Client: The target is the outer membrane receptor for ferrienterochelin and colicins from Capnocytophaga, possibly just one domain of it.

Target sequence: MKTIITFLCLFIIGTVSAQRKPIAALVVLDSIPLVEPQLRELALNVLDPEKIKSIKVFTGAEATDKYGDLAKEGVIVITLKPSKKKAFDKKSEKIYHPLYILDSVPLFDAKLKKVILENIDRHRVKKIEKLETKAAAKYGDAAKNGVINIELKPQKAKKQNLKDKETIFLR

Starting minibinder: MILFVEAKNVKFSFSKKDKIVLVELYRIRDENGDDYLVLELIIRERDDDGDEFVRRIAILFPLNPDVPNTVEFIFDD

Predicted starting complex, target first:
């Protein structure tokens, strides 16, 4: 018997882990398109998964008709749950406006900065520090009010889950 | 279990008891050379006896589908 399709499906699942490549799809986070690949990968890495309200995936012409060529490999729209800590002091935020560097990625867009910082997985934060003037100077005018660096812990393997009872494979 | 879905719009809803542990997005190429966008969710659930278990959901989206596909995952408010 040369029909090994069922066995290949099991191999594909195993080899999927070994053959994973970074996405080229557009990610839209809380209505903010993440055009830069570094921002896309950072957001997916640092967001608290429990803050996610919905994930919607388009492929094909629907994606490109709405988002253009940036979406030629699909669009992933992530909507976040409302923040319960909306009591951030907006006046303090206006007065200071520092540049935030998160895992070596500068967050220049104020809306994206707010969304990421409000929804970051707090257990991933290793260190928060203000950069000295010398170190901040490489960021130019964006650093005029100071630079806050947030260092992250290395991402741990997710091998604590002892049972994987079910794999649902949609095509 | 392998589920094949041909519907244009598919929605998956999860309860307040289900906790997302991980969301991964990546691209793969199968043995036939076809490319897919993969959304993988790892969800921790608790049964009636209080035992926790993990469910993994992997969805493969062809990058060049003949028909546009939309899938939505909704996590309870």
């Amino acid at each position: 018997m040369k029909t090994i399709i069922t066995f290949l499906c099991l191999f594909i699942i195993g080899t999927v882990s070994a053959q994973r490549k970074p996405i080229a799809a557009l990610v839209v986070l809380d209505s903010i398109p993440l055009v830069e690949p570094q921002l896309r990968e950072l957001a997916l890495n640092v967001l608290d998964p429990e803050k996610i309200k919905s994930i919607k995936v388009f492929t094909g012409a629907e994606a490109t008709d709405k988002y253009g060529d940036l979406a030629k490999e699909g669009v992933i729209v992530i909507t976040l749950k409302p923040s319960k800590k909306k009591a951030f002091d907006k006046k303090s935020e206006k007065i200071y406006h520092p540049l935030y560097i998160l895992d070596s990625v500068p967050l220049f867009d104020a809306k994206l900065k707010k969304v990421i910082l409000e929804n970051i997985d707090r257990h991933r934060v290793k260190k928060i520090e203000k950069l000295e003037t010398k170190a901040a100077a490489k960021y130019g005018d964006a650093a005029k009010n100071g630079v806050i660096n947030i260092e992250l812990k290395p991402q741990k393997a997710k091998k604590q889950n002892l049972k994987d009872k079910e794999t649902i494979f949609l095509r | 279990m392998i589920l094949f879905v041909e519907a244009k719009n598919v929605k998956f809803s999860f309860s307040k008891k289900d906790k997302i542990v991980l969301v991964e997005l990546y691209r793969i190429r199968d043995e036939n050379g076809d490319d897919y966008l993969v959304l993988e969710l790892i969800i921790r659930e608790r049964d009636d006896d209080g035992d926790e278990f993990v469910r993994r959901i992997a969805i493969l989206f062809p990058l060049n589908p003949d028909v546009p596909n939309t899938v939505e995952f909704i996590f309870d408010d």

Consultant: The structures and binding effects here come from a prediction model, so they are presumably reasonable guesses rather than measurements.

Client: What does L25I do to the starting binder?

Consultant: Computed binding stays level. Either side chain rests against target I23, L44 and I76, so this hydrophobic patch seems to accept both shapes. The starting design remains the reference.

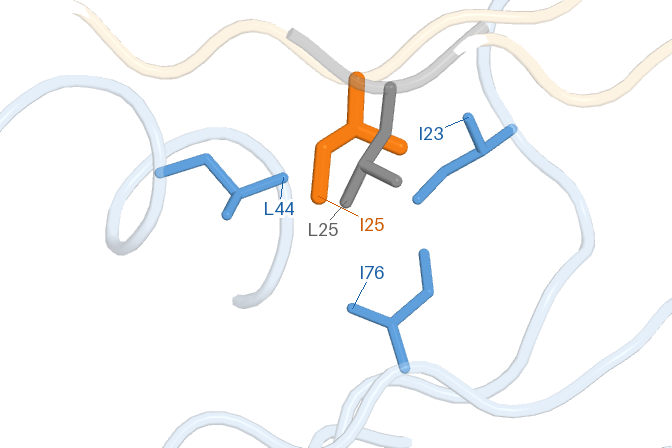
L25I beside target I23, L44 and I76, with the old side chain gray, the new one orange and target residues blue. Only one of the repeated predictions is pictured each time, with dashes for its possible hydrogen bonds; the description keeps to bonds found in a majority of the models.

Client: And L3A, in the binder's first strand?

Consultant: There is no real change in computed binding. Alanine gives up leucine's contact with target I168 but keeps the backbone hydrogen bond to F169, which may matter more. Leucine stays.

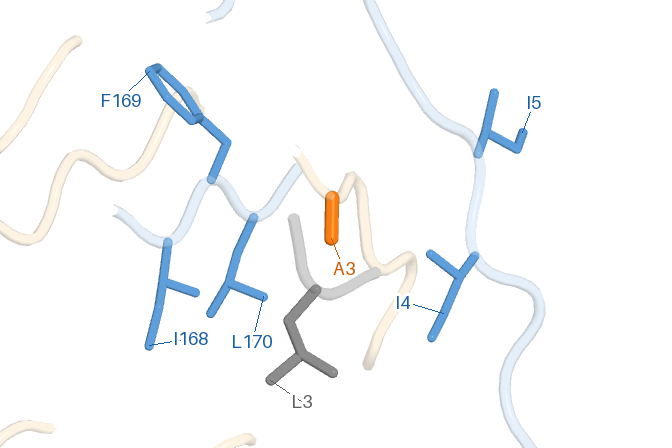
L3A with target I168, F169 and L170.

Client: What about I20L?

Consultant: Computed binding goes up, and this variant becomes the reference. Both residues lie against target P49 and I52 from the binder's third strand. Leucine branches farther from the backbone and may fit that nonpolar surface better, though the contacts alone don't explain the gain.

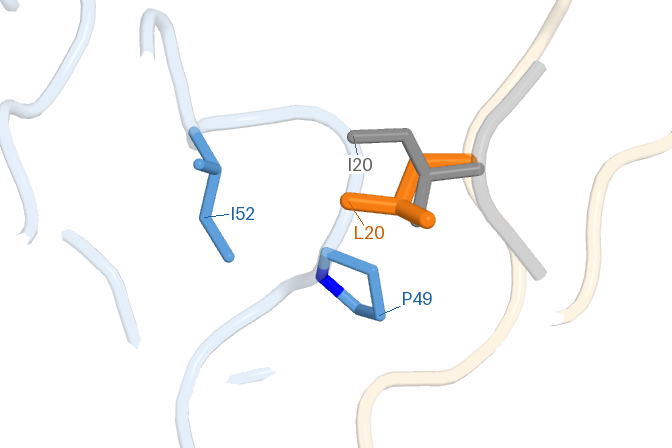
I20L with target P49 and I52.

Client: Suppose V67K and D76P go in together.

Consultant: Computed binding holds steady, so neither is kept. Binder loop position 67 has no lasting contact either way. D76 only grazes target K81, whereas proline's backbone hydrogen-bonds to it, and binder D77 gains a salt bridge with target K53, all without apparent benefit.

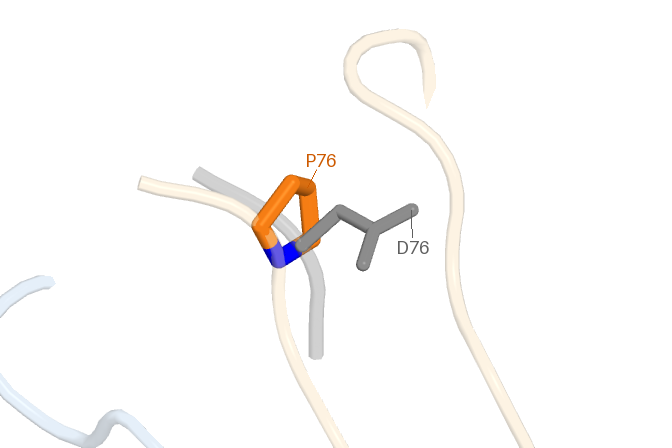
D76P, with no target residue near enough to draw.

Client: How does L22Y with E72D fare?

Consultant: It leaves computed binding about where it was. Binder L22 skims target P49, while the larger tyrosine reaches K158. Either acid at binder position 72 sits against target K56. Binder E40 loses its salt bridge to target R20, with no net cost. The reference is unchanged.

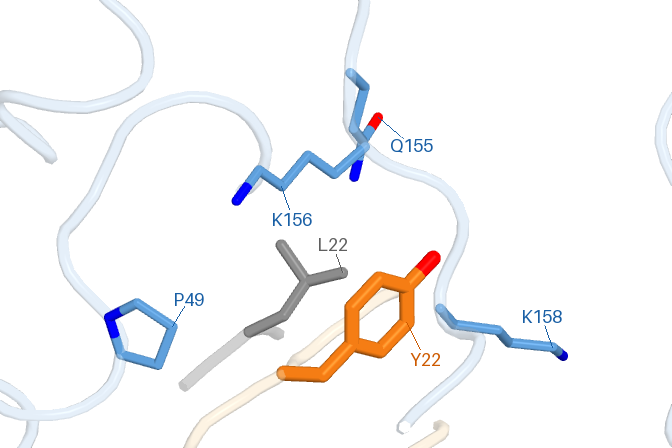
L22Y with target P49, Q155, K156 and K158.

Client: What happens with F4D?

Consultant: Computed binding hardly moves. This first-strand position trades a nonpolar contact with target L8 for a hydrogen bond to T6, so an aromatic ring appears dispensable here. The mutation is not carried forward.

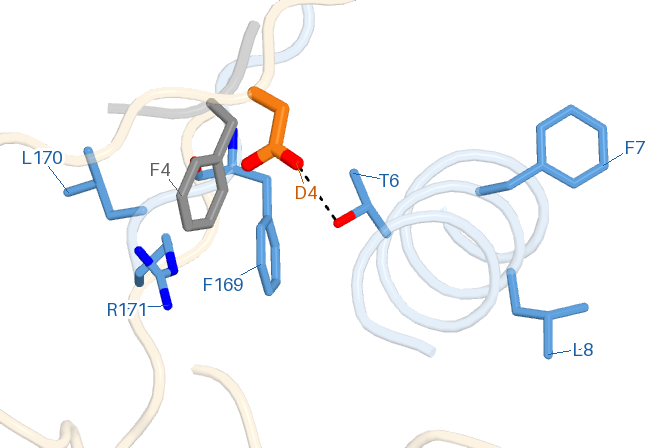
F4D with target T6, F7 and L8.

Client: And Y26V with F75L?

Consultant: Computed binding goes down sharply, and the pair is dropped. Binder position 26 still touches target R20. Position 75 keeps its backbone bond to target K53 and its contact with I55, and adds I52. Elsewhere, binder L37 leaves target I23 and I76 for A25, and the binder's E40 loses its bridge to R20. Shrinking both aromatic side chains may loosen the surrounding packing, but neither can be blamed individually.

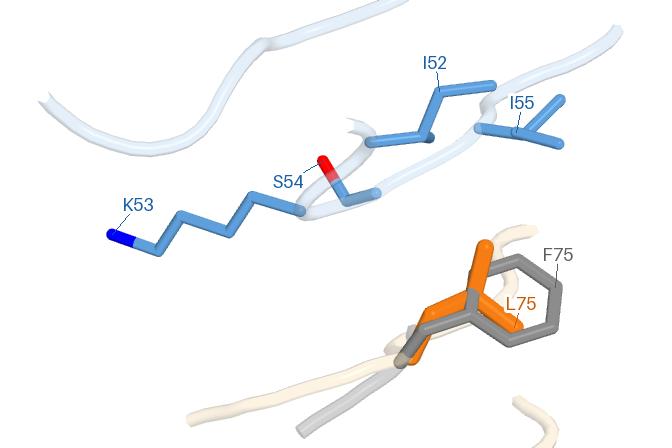
F75L with target I52, K53, S54 and I55.

Client: What does I2P do?

Consultant: Computed binding is essentially unchanged. Proline loses isoleucine's contact with target C9 but still meets F169. It often disrupts strands, yet so near the chain's end it seems tolerated. Isoleucine stays.

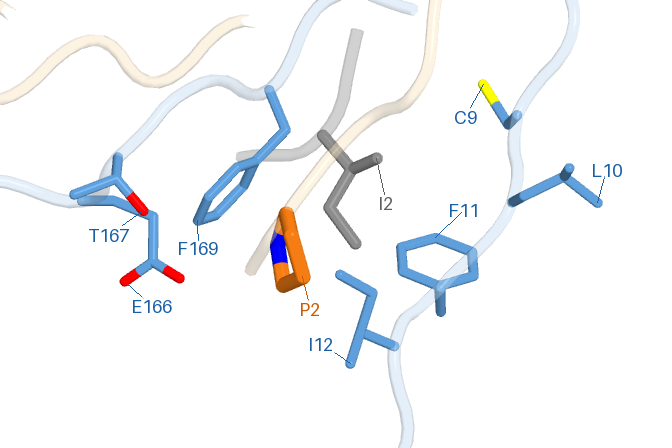
I2P with target C9 and F169.

Client: How about F61L with V71I?

Consultant: Up goes computed binding, and both mutations join I20L in the reference. In the binder's fifth strand, F61 touches target V57, T59 and L170, while leucine touches V57, F58 and T59. In the sixth, position 71 keeps its backbone bond to V57 but leaves L170. Binder A7 also gains a backbone bond to target R171. A smaller side chain and a larger one may fit better together around V57, though their contributions can't be separated.

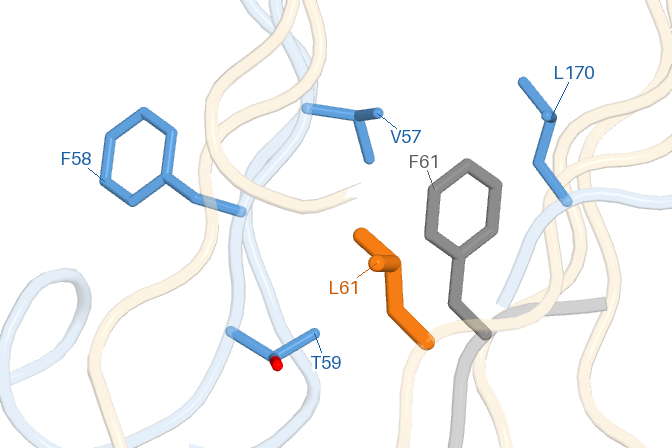
F61L with target V57, F58, T59 and L170.

Client: What comes of R27Q with L60R?

Consultant: Computed binding goes down a long way, so the reference stands. Binder R27 forms a salt bridge with target E73, which neutral glutamine cannot. Glutamine keeps the backbone bond to K21, touches I23 and hydrogen-bonds to the backbone of A24. Arginine at binder position 60 keeps the backbone bond to target L170 but loses leucine's contact with F7. The binder also settles differently, and either mutation could be responsible.

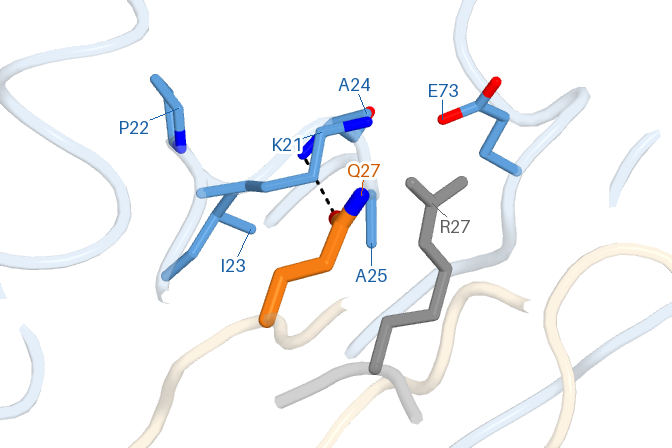
R27Q with target K21, I23, A24 and E73.

Client: And D66N, in a binder loop?

Consultant: With that, computed binding goes down, and aspartate stays. Neither residue makes a sustained target contact, so there is no direct explanation. The effect may be indirect: among other rearrangements, binder A7 loses its bond to target R171, and binder L39 leaves target V57.

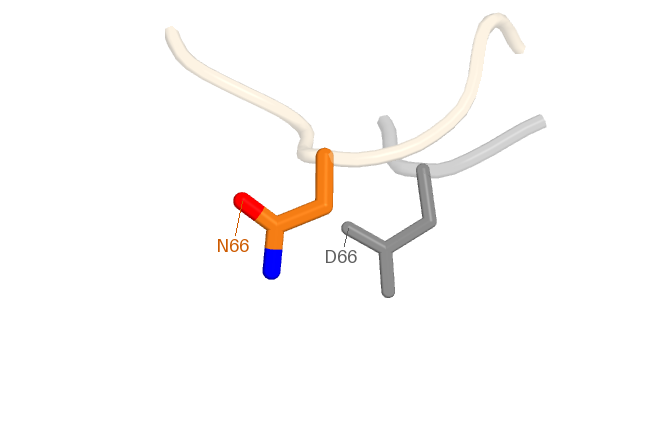
D66N, with no target residue within drawing range.

Client: What about R56G?

Consultant: Computed binding goes down, so it isn't adopted. Binder R56, in the fifth strand, forms a salt bridge with target D164, leans on T167, and makes backbone bonds to E166 and I168. Glycine loses the side-chain contacts, and its backbone bonds move to D164 and E166. That suggests the paired strands slip, perhaps through the lost charge or glycine's flexibility.

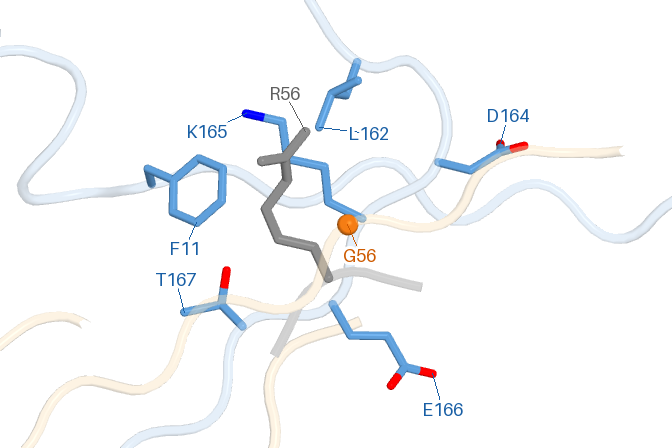
R56G with target D164, E166 and T167.

Client: What if L60R is paired with V67K?

Consultant: That sends computed binding down, and neither is kept. Arginine at binder position 60 lies against target F169, losing both leucine's contact with F7 and its backbone bond to L170. Binder M1 and L3 also let go of target T167. Binder K67 stays clear of the target and was in an earlier neutral variant, so a charge on this hydrophobic surface is the likelier cause.

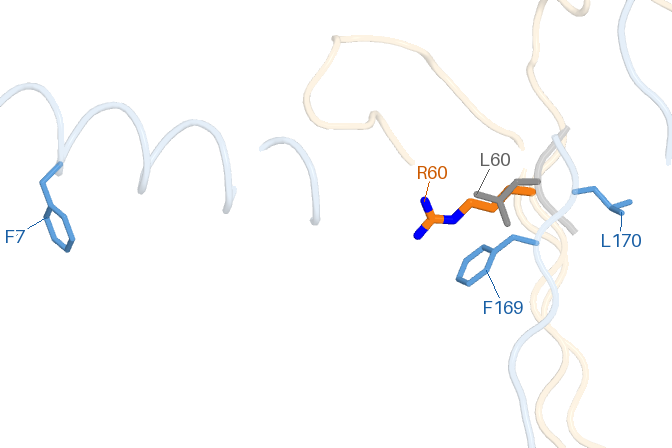
L60R with target F7, F169 and L170.

Client: How does V23L do?

Consultant: It makes little difference to computed binding. Both side chains meet target I55 from the binder's third strand, so the extra bulk seems to fit without helping. Valine stays.

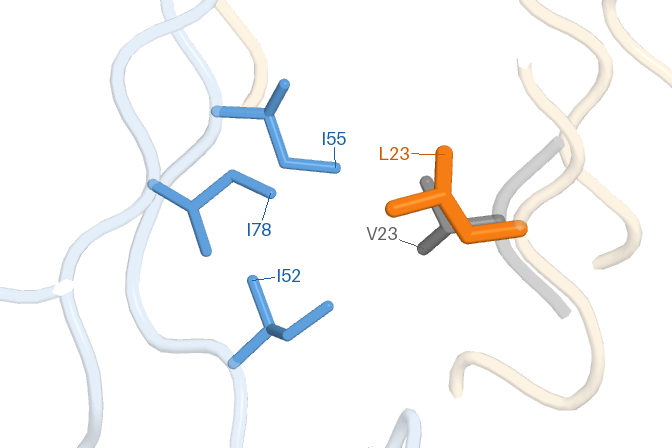
V23L with target I52, I55 and I78.

Client: And E31P?

Consultant: Computed binding stays much the same, and so does the reference. Glutamate in this binder loop has no regular partner, while proline touches target F7. Binder E45 loses its salt bridge to target K165, without evident net cost.

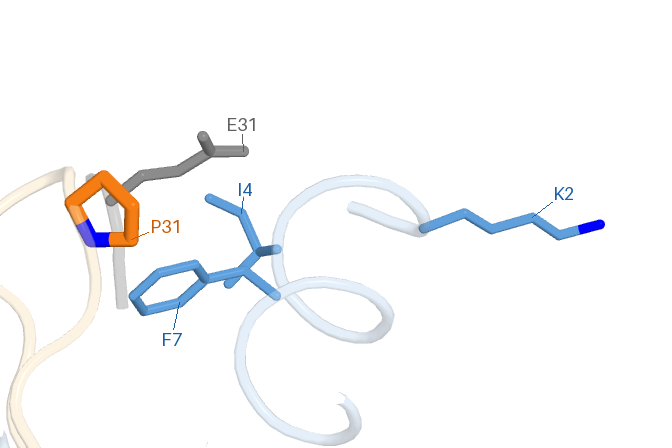
E31P with target K2, I4 and F7.

Client: What about E40K with I74L?

Consultant: Overall, computed binding is flat, so neither is retained. In this reference, binder position 40 has no stable contact with either charge, and either residue at 74 only brushes target K53 and S54. The binder does reposition: its L25 leaves target I76 for R40 and E41, and its E24 and Y26 leave target R20. A similar outcome can thus hide a different arrangement.

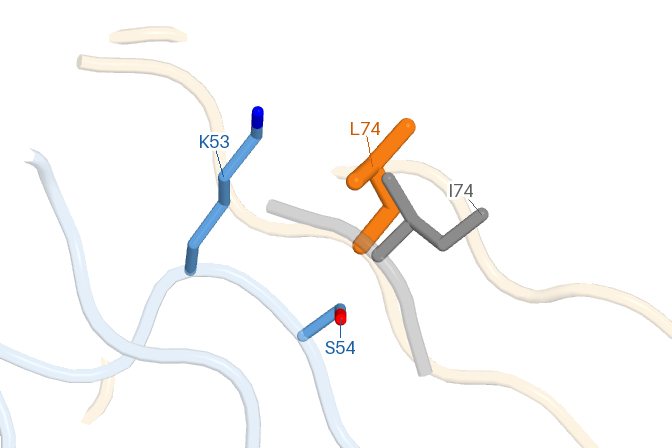
I74L with target K53 and S54, the old binder overlaid on the new pose.

Client: And R27Q with I28L?

Consultant: Computed binding goes down. Binder Q27 again bonds to the backbone of target A24, losing arginine's salt bridge to E73 and, this time, the backbone bond to K21. Binder position 28 goes from grazing target Q19 to touching F7 and V16. Both variants with R27Q decline, which suggests arginine matters, though it never changes alone. The reference stands.

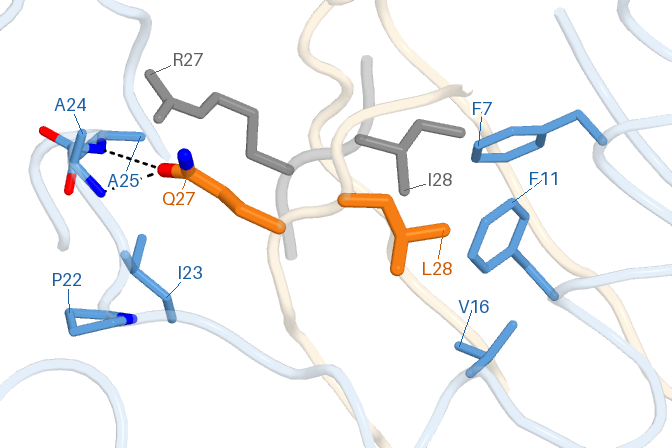
R27Q and I28L with target F7, V16, I23 and A24.

Client: Which design comes out best?

Consultant: The one carrying I20L, F61L and V71I. Its computed binding is far above the start's, and its interface is predicted with confidence.

Final sequence: MILFVEAKNVKFSFSKKDKLVLVELYRIRDENGDDYLVLELIIRERDDDGDEFVRRIAILLPLNPDVPNTIEFIFDD

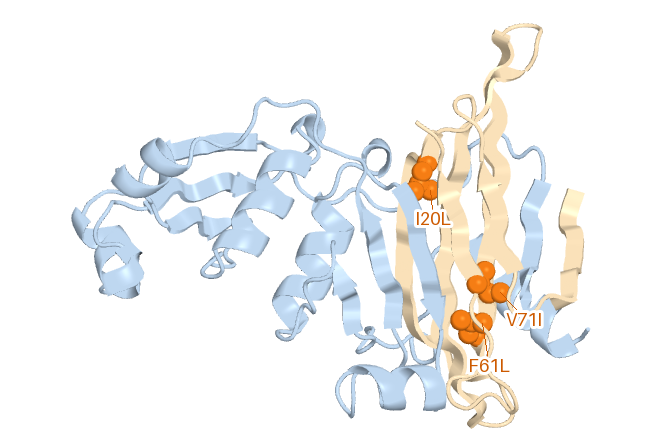
The final complex, with the target pale blue, the binder pale orange and side chains that differ from the start as orange spheres.

Client: So what does this target want from a binder?

Consultant: The predictions favor backbone pairing along its strands. The binder's first and fifth strands bond to the target's tail, K163 to R171, and its sixth strand bonds to target K53, I55 and V57.

They also favor aliphatic side chains on the nonpolar patches: binder L20 against target P49 and I52, L61 with I71 near target V57, and probably L60 against target F7. Binder position 25 accepts leucine or isoleucine, and 23 valine or leucine. Arginine looks useful at binder positions 56 and 27, facing target D164 and E73.

The changes they disfavor are glycine at binder position 56, asparagine at 66, shrinking Y26 and F75 together, and probably arginine at 60 and glutamine at 27. Binder positions 2, 3, 4 and 31 tolerate the substitutions tried, with no predicted gain.